The starting design is an antibody Fv set against an EfeO-type cupredoxin-like domain-containing protein from Sulfitobacter sp. JL08. Every structure and binding effect described here is predicted by computation, not measured.

Target: MCLASIGRADEQVIIVMSNTFFPDISYVEVGDTIRFVNSTTQDQTIISADAAWSVGPLAAGQEAVMTVVQGISTEFRSAALVSMDGSFSFAPTPME

Starting design: VH: QVQLVQSGAEVKKPGSSVKVSCKASGYTFTDFDINWVRQAPGQGLEWMGRVIPQFGLTDYAEKFKKRVTITADKSTSTAYMELSSLRSEDTAVYYCARRIENGPAFLYWGQGTLVTVSS VL: EIVLTQSPDFQSVTPKEKVTITCSANSALNNMYWYQQKPDQSPKLWVHGTSTLASGVPSRFSGSGSGTDFTLTINSLEAEDAATYYCHHVRGFTHTFGGGTKVEIK

This is the structural model for those sequences.
Amino acid sequence: MCLASIGRADEQVIIVMSNTFFPDISYVEVGDTIRFVNSTTQDQTIISADAAWSVGPLAAGQEAVMTVVQGISTEFRSAALVSMDGSFSFAPTPME
Amino acid sequence: QVQLVQSGAEVKKPGSSVKVSCKASGYTFTDFDINWVRQAPGQGLEWMGRVIPQFGLTDYAEKFKKRVTITADKSTSTAYMELSSLRSEDTAVYYCARRIENGPAFLYWGQGTLVTVSS
Amino acid sequence: EIVLTQSPDFQSVTPKEKVTITCSANSALNNMYWYQQKPDQSPKLWVHGTSTLASGVPSRFSGSGSGTDFTLTINSLEAEDAATYYCHHVRGFTHTFGGGTKVEIK
Repeated sequence: MCLASIGRADEQVIIVMSNTFFPDISYVEVGDTIRFVNSTTQDQTIISADAAWSVGPLAAGQEAVMTVVQGISTEFRSAALVSMDGSFSFAPTPME
Repeated sequence: QVQLVQSGAEVKKPGSSVKVSCKASGYTFTDFDINWVRQAPGQGLEWMGRVIPQFGLTDYAEKFKKRVTITADKSTSTAYMELSSLRSEDTAVYYCARRIENGPAFLYWGQGTLVTVSS
Repeated sequence: EIVLTQSPDFQSVTPKEKVTITCSANSALNNMYWYQQKPDQSPKLWVHGTSTLASGVPSRFSGSGSGTDFTLTINSLEAEDAATYYCHHVRGFTHTFGGGTKVEIK
């Protein structure tokens, strides 16, 4: 997809699965929105490494969005599945 | 006004436990984690762990993981840090701290609790 | 599990001269946080987000850095700046402080 937008949010989707986030690394810019989709059968809350942001609780199949702001904590995990980590990256998206 | 008020100084014997309290006021207690940081005399700051009251989640520094328990009581807006199997090296001032709204920086600190471990 | 190494451990500096404190990490970090602590007091937030001064911090202080190397600078030392300074970061859901740098007036 060609990203020609001017500061308006691009939307990044992260699927919460029972053993991982998909994708586990999301390539973002300030101003993007992140949509978390709970594909598991249990309530899910996403918490940043510094605890400064959270998303949820999301019931099974529920979704919620957050906005990428300057200085946001880039590591996060599920409150229910604490061994499951994800991250944001501000580095350029890898070329494919 | 955000305030963190800690329990008073304690003198403990080796092998015992200590439980320090941190009463929070001036904000919604469940919106922020509470972090515990200690400082031995003449030494630097050392993060011990935290509790996230909304979820009852804890994270501990590896050094303290086997001996520290951090809890929160939402009904009293109070966090607790309990350190067991005390040794003389645990003599320190223990602080609780709360982060800023939009990052990990600790803006609000308790007054500190001196715990002295001696025979 | 990061290691933050501050340098120097101690410095004695003539008033009005520049003070530079470094904090080096064993892996790249996206931000650094700094605290000032005077004897018998709780630490005070001094710099957050690498370069943003906390409320009430004099403009003679500045923070900078990226990757593994971060600095706190006092461009013209005042007597009230004599204190110990700590760097701080969070990685992997745990927090780490540097070992501290004590600054004294010569």

Numbering is sequential along each chain, and binder residues are marked heavy or light. Heavy D33, R50, R99 and P104, with light V90, gather around the target's A49–A52 loop. Heavy F55 and L57 cover a patch formed by target T45, I47 and A79. Light G92 and F93 meet the target's E75–R77 strand, where heavy D59 forms a salt bridge.

## Mutant 1

Problem: Heavy R50 hydrogen-bonds to the backbone of target A49 but lies near the like-charged target R77. Heavy P104 rests on target D50. What follows from heavy R50→G with heavy P104→Y?

Solution: Computed binding goes down sharply, and no reliable pose emerges. Losing the hydrogen bond may outweigh any relief from repulsion, or tyrosine may crowd the target loop.

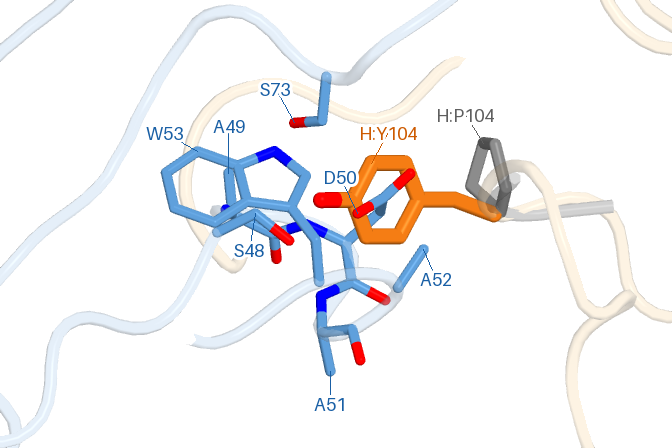
Heavy P104→Y is overlaid on the earlier pose near target D50, with the old side chain gray, the new one orange and target residues blue. Here and below, any dashes link polar atoms that lie close in one sampled model; the text goes by what most predictions agree on, which may be fewer bonds.

## Mutant 2

Problem: Heavy G103, in CDR-H3, only grazes target D50 and A52. How does heavy G103→K fare beside that aspartate?

Solution: Computed binding goes far down, leaving no trustworthy pose. Although the charges are complementary, this position may need glycine's small size or backbone freedom.

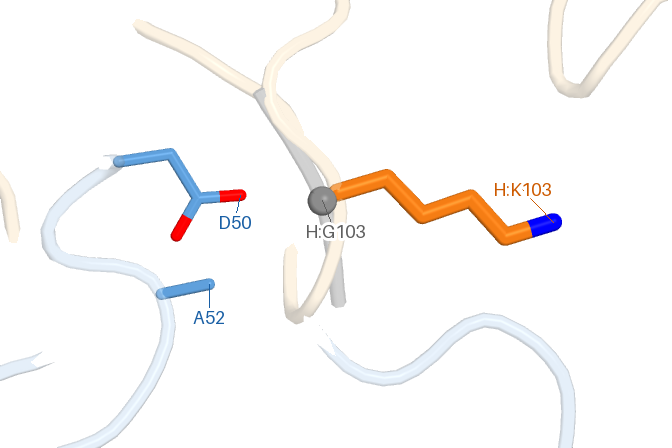
Heavy G103→K is shown with target D50 and A52.

## Mutant 3

Problem: Heavy R50→M replaces the arginine bonded to target A49, and heavy G103→V replaces the glycine skimming target D50 and A52. What do these hydrophobic residues do?

Solution: They send computed binding steeply down, and the complex cannot be placed with confidence. Methionine cannot reproduce arginine's hydrogen bond and valine restricts the backbone, so either could be responsible.

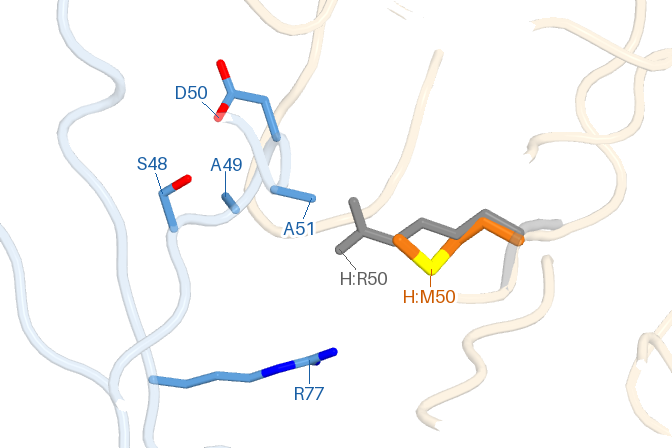
Heavy R50→M is overlaid on the earlier pose near target A49 and R77.

## Mutant 4

Problem: Heavy R99 hydrogen-bonds to the backbone of target D50 and A51. Light F93 lies against target S48, A49, E75, F76, R77 and D85. What happens with heavy R99→K and light F93→D?

Solution: Computed binding goes down heavily, with no dependable pose. Lysine keeps the charge but lacks arginine's branched hydrogen-bonding group, while aspartate gives up a broad aromatic surface. Both losses may matter.

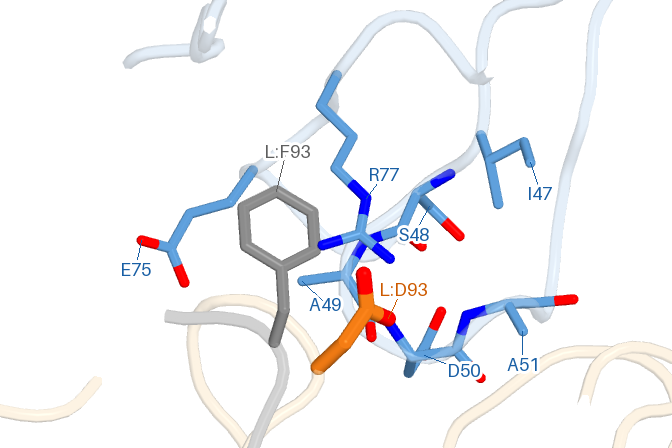
Light F93→D is overlaid on the earlier pose among target S48, A49, E75 and R77.

## Mutant 5

Problem: Light G92, in CDR-L3, hydrogen-bonds through its backbone to target E75. What does light G92→N do?

Solution: Computed binding stays about level, and the mutation is not kept. Asparagine makes the same backbone bond, and its side chain seems to add little.

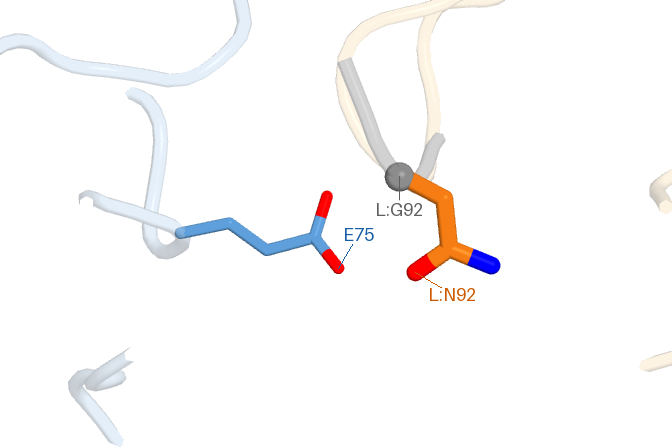
Light G92→N appears beside target E75.

## Mutant 6

Problem: Heavy D33 touches target A51, and heavy L57 touches target A79. What comes of heavy D33→N with heavy L57→I, both of which preserve size?

Solution: Computed binding goes down a long way, and the pose becomes uncertain. Removing the charge may disturb neighbouring binder residues, or isoleucine's branch near the backbone may fit poorly. Similar size evidently offers no guarantee.

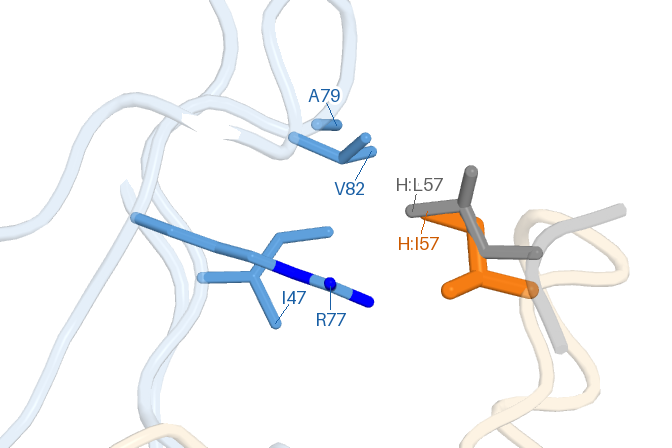
Heavy L57→I is drawn with target I47, R77, A79 and V82.

## Mutant 7

Problem: Heavy D33 and heavy R99 both contact target A51, and the arginine also reaches target D50 and A52. How does the interface respond to heavy D33→Y with heavy R99→K?

Solution: Computed binding goes sharply down, without a credible pose. Tyrosine may be too bulky, or lysine may miss the backbone bonds; this pairing cannot separate the two.

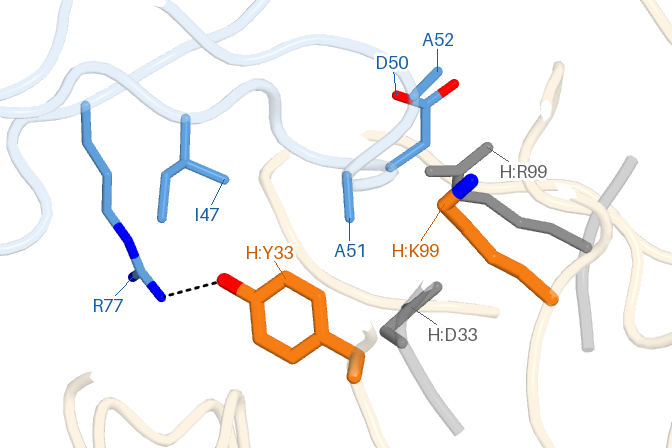
Heavy R99→K and heavy D33→Y are shown near target D50, A51 and A52.

## Mutant 8

Problem: Heavy G103 brushes target D50 and A52, while light G92 bonds to target E75. What if both gain side chains, through heavy G103→T and light G92→N?

Solution: Computed binding goes far down, and no reliable pose remains. Since the light mutation alone is neutral, threonine is the likelier cause. That fits a need for glycine at heavy 103, as do the lysine and valine mutants.

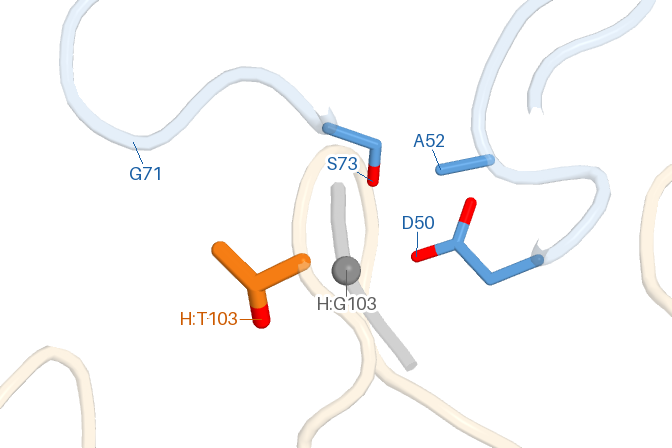
Heavy G103→T appears with target D50, A52, G71 and S73.

## Mutant 9

Problem: Heavy L57 leans on target A79, and light F93 spreads across target A49, the E75–R77 strand and their neighbours. Where do heavy L57→D and light F93→H lead?

Solution: They take computed binding down steeply, leaving the placement unresolved. Both put polar groups where hydrophobic ones sit, and burying either may cost more than it returns.

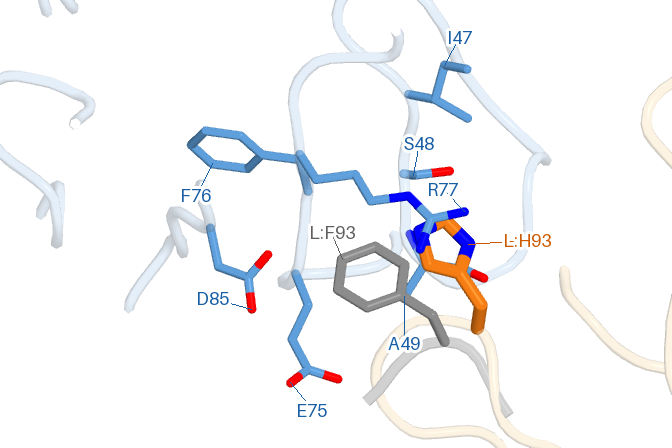
Light F93→H is overlaid on the earlier pose near target A49, F76, R77 and D85.

## Mutant 10

Problem: Heavy D33 sits against target A51, and heavy D59 pairs with target R77. What is the effect of heavy D33→Y with heavy D59→Y?

Solution: Computed binding goes down greatly, with no convincing pose. Tyrosine cannot form the salt bridge, and losing both acids may leave heavy R50 and target R77 repelling each other unopposed. Crowding could also contribute.

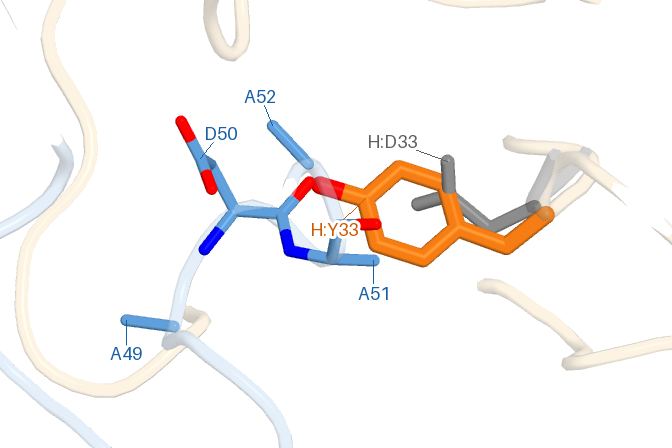
Heavy D33→Y is overlaid on the earlier pose beside target A49–A52.

## Mutant 11

Problem: Light V90, in CDR-L3, contacts target D50. What does the extra carbon of light V90→L do?

Solution: Computed binding goes up, and this mutant replaces the starting design as the best design so far. Leucine keeps target D50 and also reaches target A49. Elsewhere, heavy I52 meets target A51 and heavy F55 meets target S54, while light F93 loses target E75. The longer side chain probably fills spare room and lets the interface settle differently.

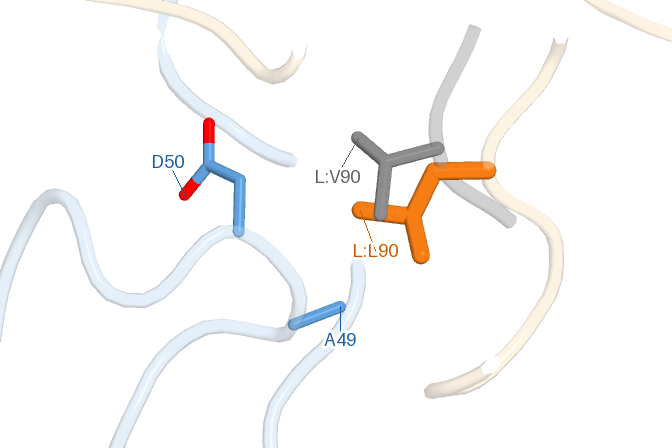
Light V90→L is shown with target A49 and D50.

## Mutant 12

Problem: With light L90 carried forward, light F93 lies against target A49, F76, R77 and D85. How is the added hydroxyl of light F93→Y received?

Solution: Computed binding goes down. Tyrosine still rests on target A49 and R77, and now hydrogen-bonds to target D85 and the backbone of target F76. Those bonds may not repay the cost of stripping water from the hydroxyl and altering the packing.

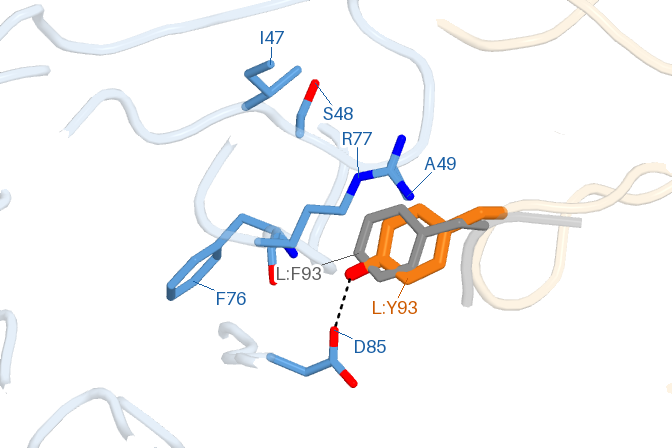
Light F93→Y is drawn among target A49, F76, R77 and D85.

## Mutant 13

Problem: Heavy F55, in CDR-H2, now covers target T45, I47 and S54. What results from heavy F55→T?

Solution: Computed binding goes down sharply. Threonine retains only target I47; meanwhile heavy L57 gains contact with target R77, and light F93 loses target D85. The small side chain apparently cannot span the patch that the ring covers.

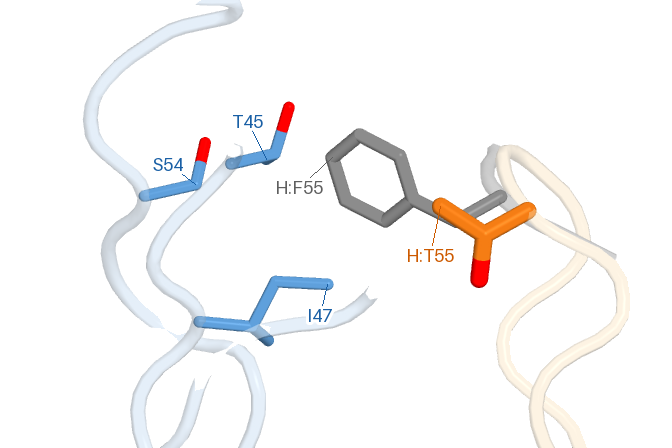
Heavy F55→T appears with target T45, I47 and S54.

## Mutant 14

Problem: Light G92 still makes its backbone bond to target E75. How does light G92→N behave with light L90 nearby?

Solution: Computed binding is essentially unchanged, so glycine stays. The bond persists, presumably because it needs no particular side chain.

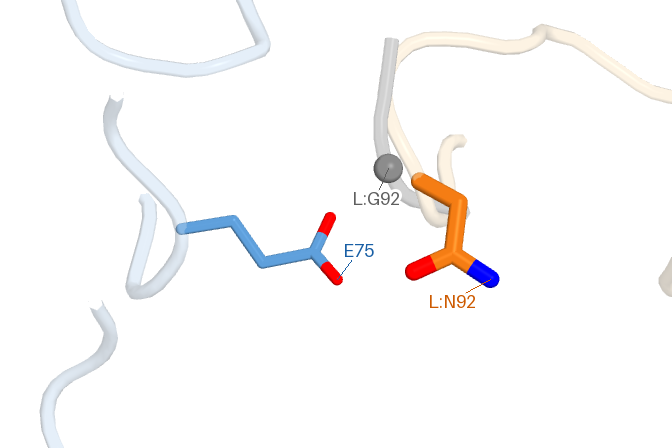
Light G92→N is drawn next to target E75.

## Mutant 15

Problem: Neither heavy F32, in CDR-H1, nor light L29, in CDR-L1, touches the target consistently. What do heavy F32→N and light L29→V bring?

Solution: Computed binding goes down. The new residues also make no lasting target contact, but heavy D33 loses target A51 and heavy R99 gains packing against target D50. Either smaller side chain may weaken the support beneath the binding loops.

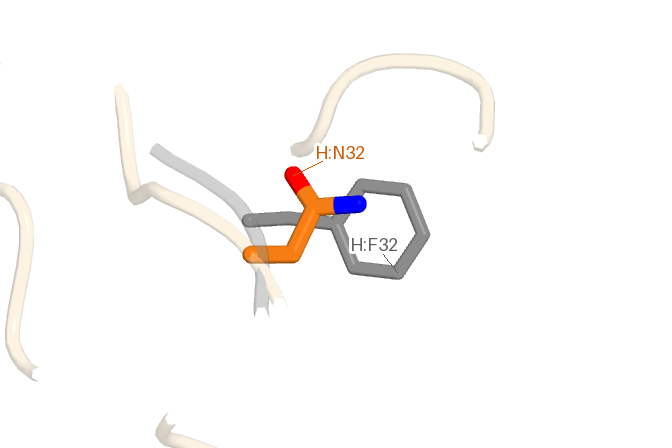
Heavy F32→N is shown with no target residue near enough to draw.

## Mutant 16

Problem: Heavy P53, in CDR-H2, has no persistent target contact, and light G92 bonds through its backbone to target E75. What happens with heavy P53→I and light G92→N?

Solution: Computed binding goes up, and both mutations are kept. Heavy I53 makes no lasting target contact and light N92 keeps the same bond, so the contacts do not explain the gain. Because the light mutation alone is neutral, isoleucine probably contributes, by itself or in combination, perhaps by adjusting the loop bearing heavy I52 and F55.

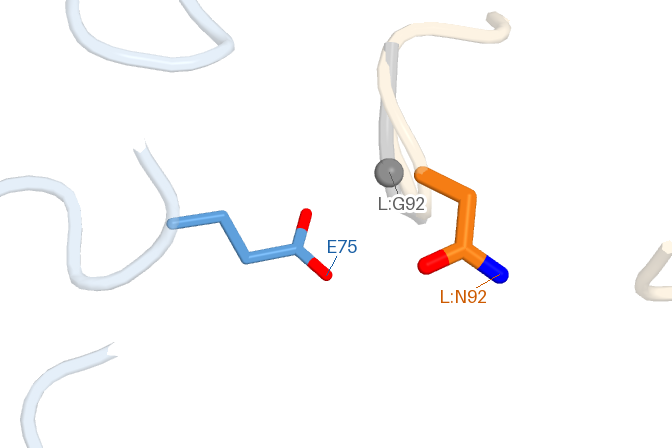
Light G92→N is shown alongside target E75.

## The final design and what the target wants

The best design overall carries light V90→L, heavy P53→I and light G92→N. Its computed binding is far above that of the starting design, and its interface is predicted with moderate confidence.

Final design: VH: QVQLVQSGAEVKKPGSSVKVSCKASGYTFTDFDINWVRQAPGQGLEWMGRVIIQFGLTDYAEKFKKRVTITADKSTSTAYMELSSLRSEDTAVYYCARRIENGPAFLYWGQGTLVTVSS VL: EIVLTQSPDFQSVTPKEKVTITCSANSALNNMYWYQQKPDQSPKLWVHGTSTLASGVPSRFSGSGSGTDFTLTINSLEAEDAATYYCHHLRNFTHTFGGGTKVEIK

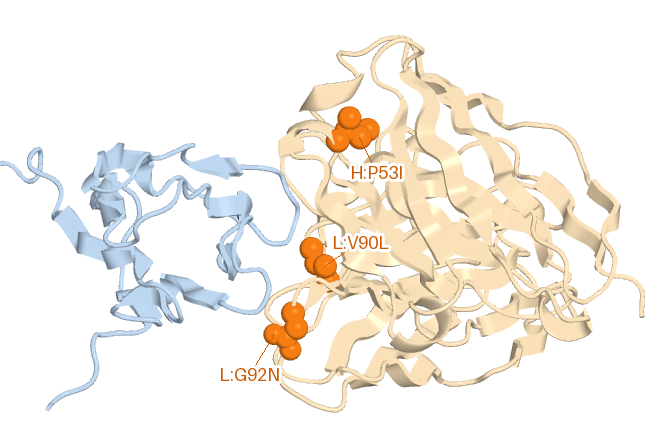
The whole final complex shows the target in pale blue and the binder in pale orange, with side chains that differ from the start as orange spheres.

The predictions favor hydrophobic packing: leucine at light 90 against target A49 and D50, phenylalanine at heavy 55 across target T45, I47 and S54, and phenylalanine at light 93 against target A49, F76, R77 and D85. Light 92 accepts glycine or asparagine for its backbone bond to target E75, and isoleucine at heavy 53 is favored alongside that asparagine.

They also favor keeping heavy R50 and R99 bonded to the target loop's backbone, heavy D59 paired with target R77, and heavy D33, L57 and P104 in place. That evidence is less direct, since these positions change only in double mutants.

For predicted binding, the things to avoid are a side chain at heavy 103, polar replacements at light 93, a small residue at heavy 55, and shrinking heavy F32 and light L29 together.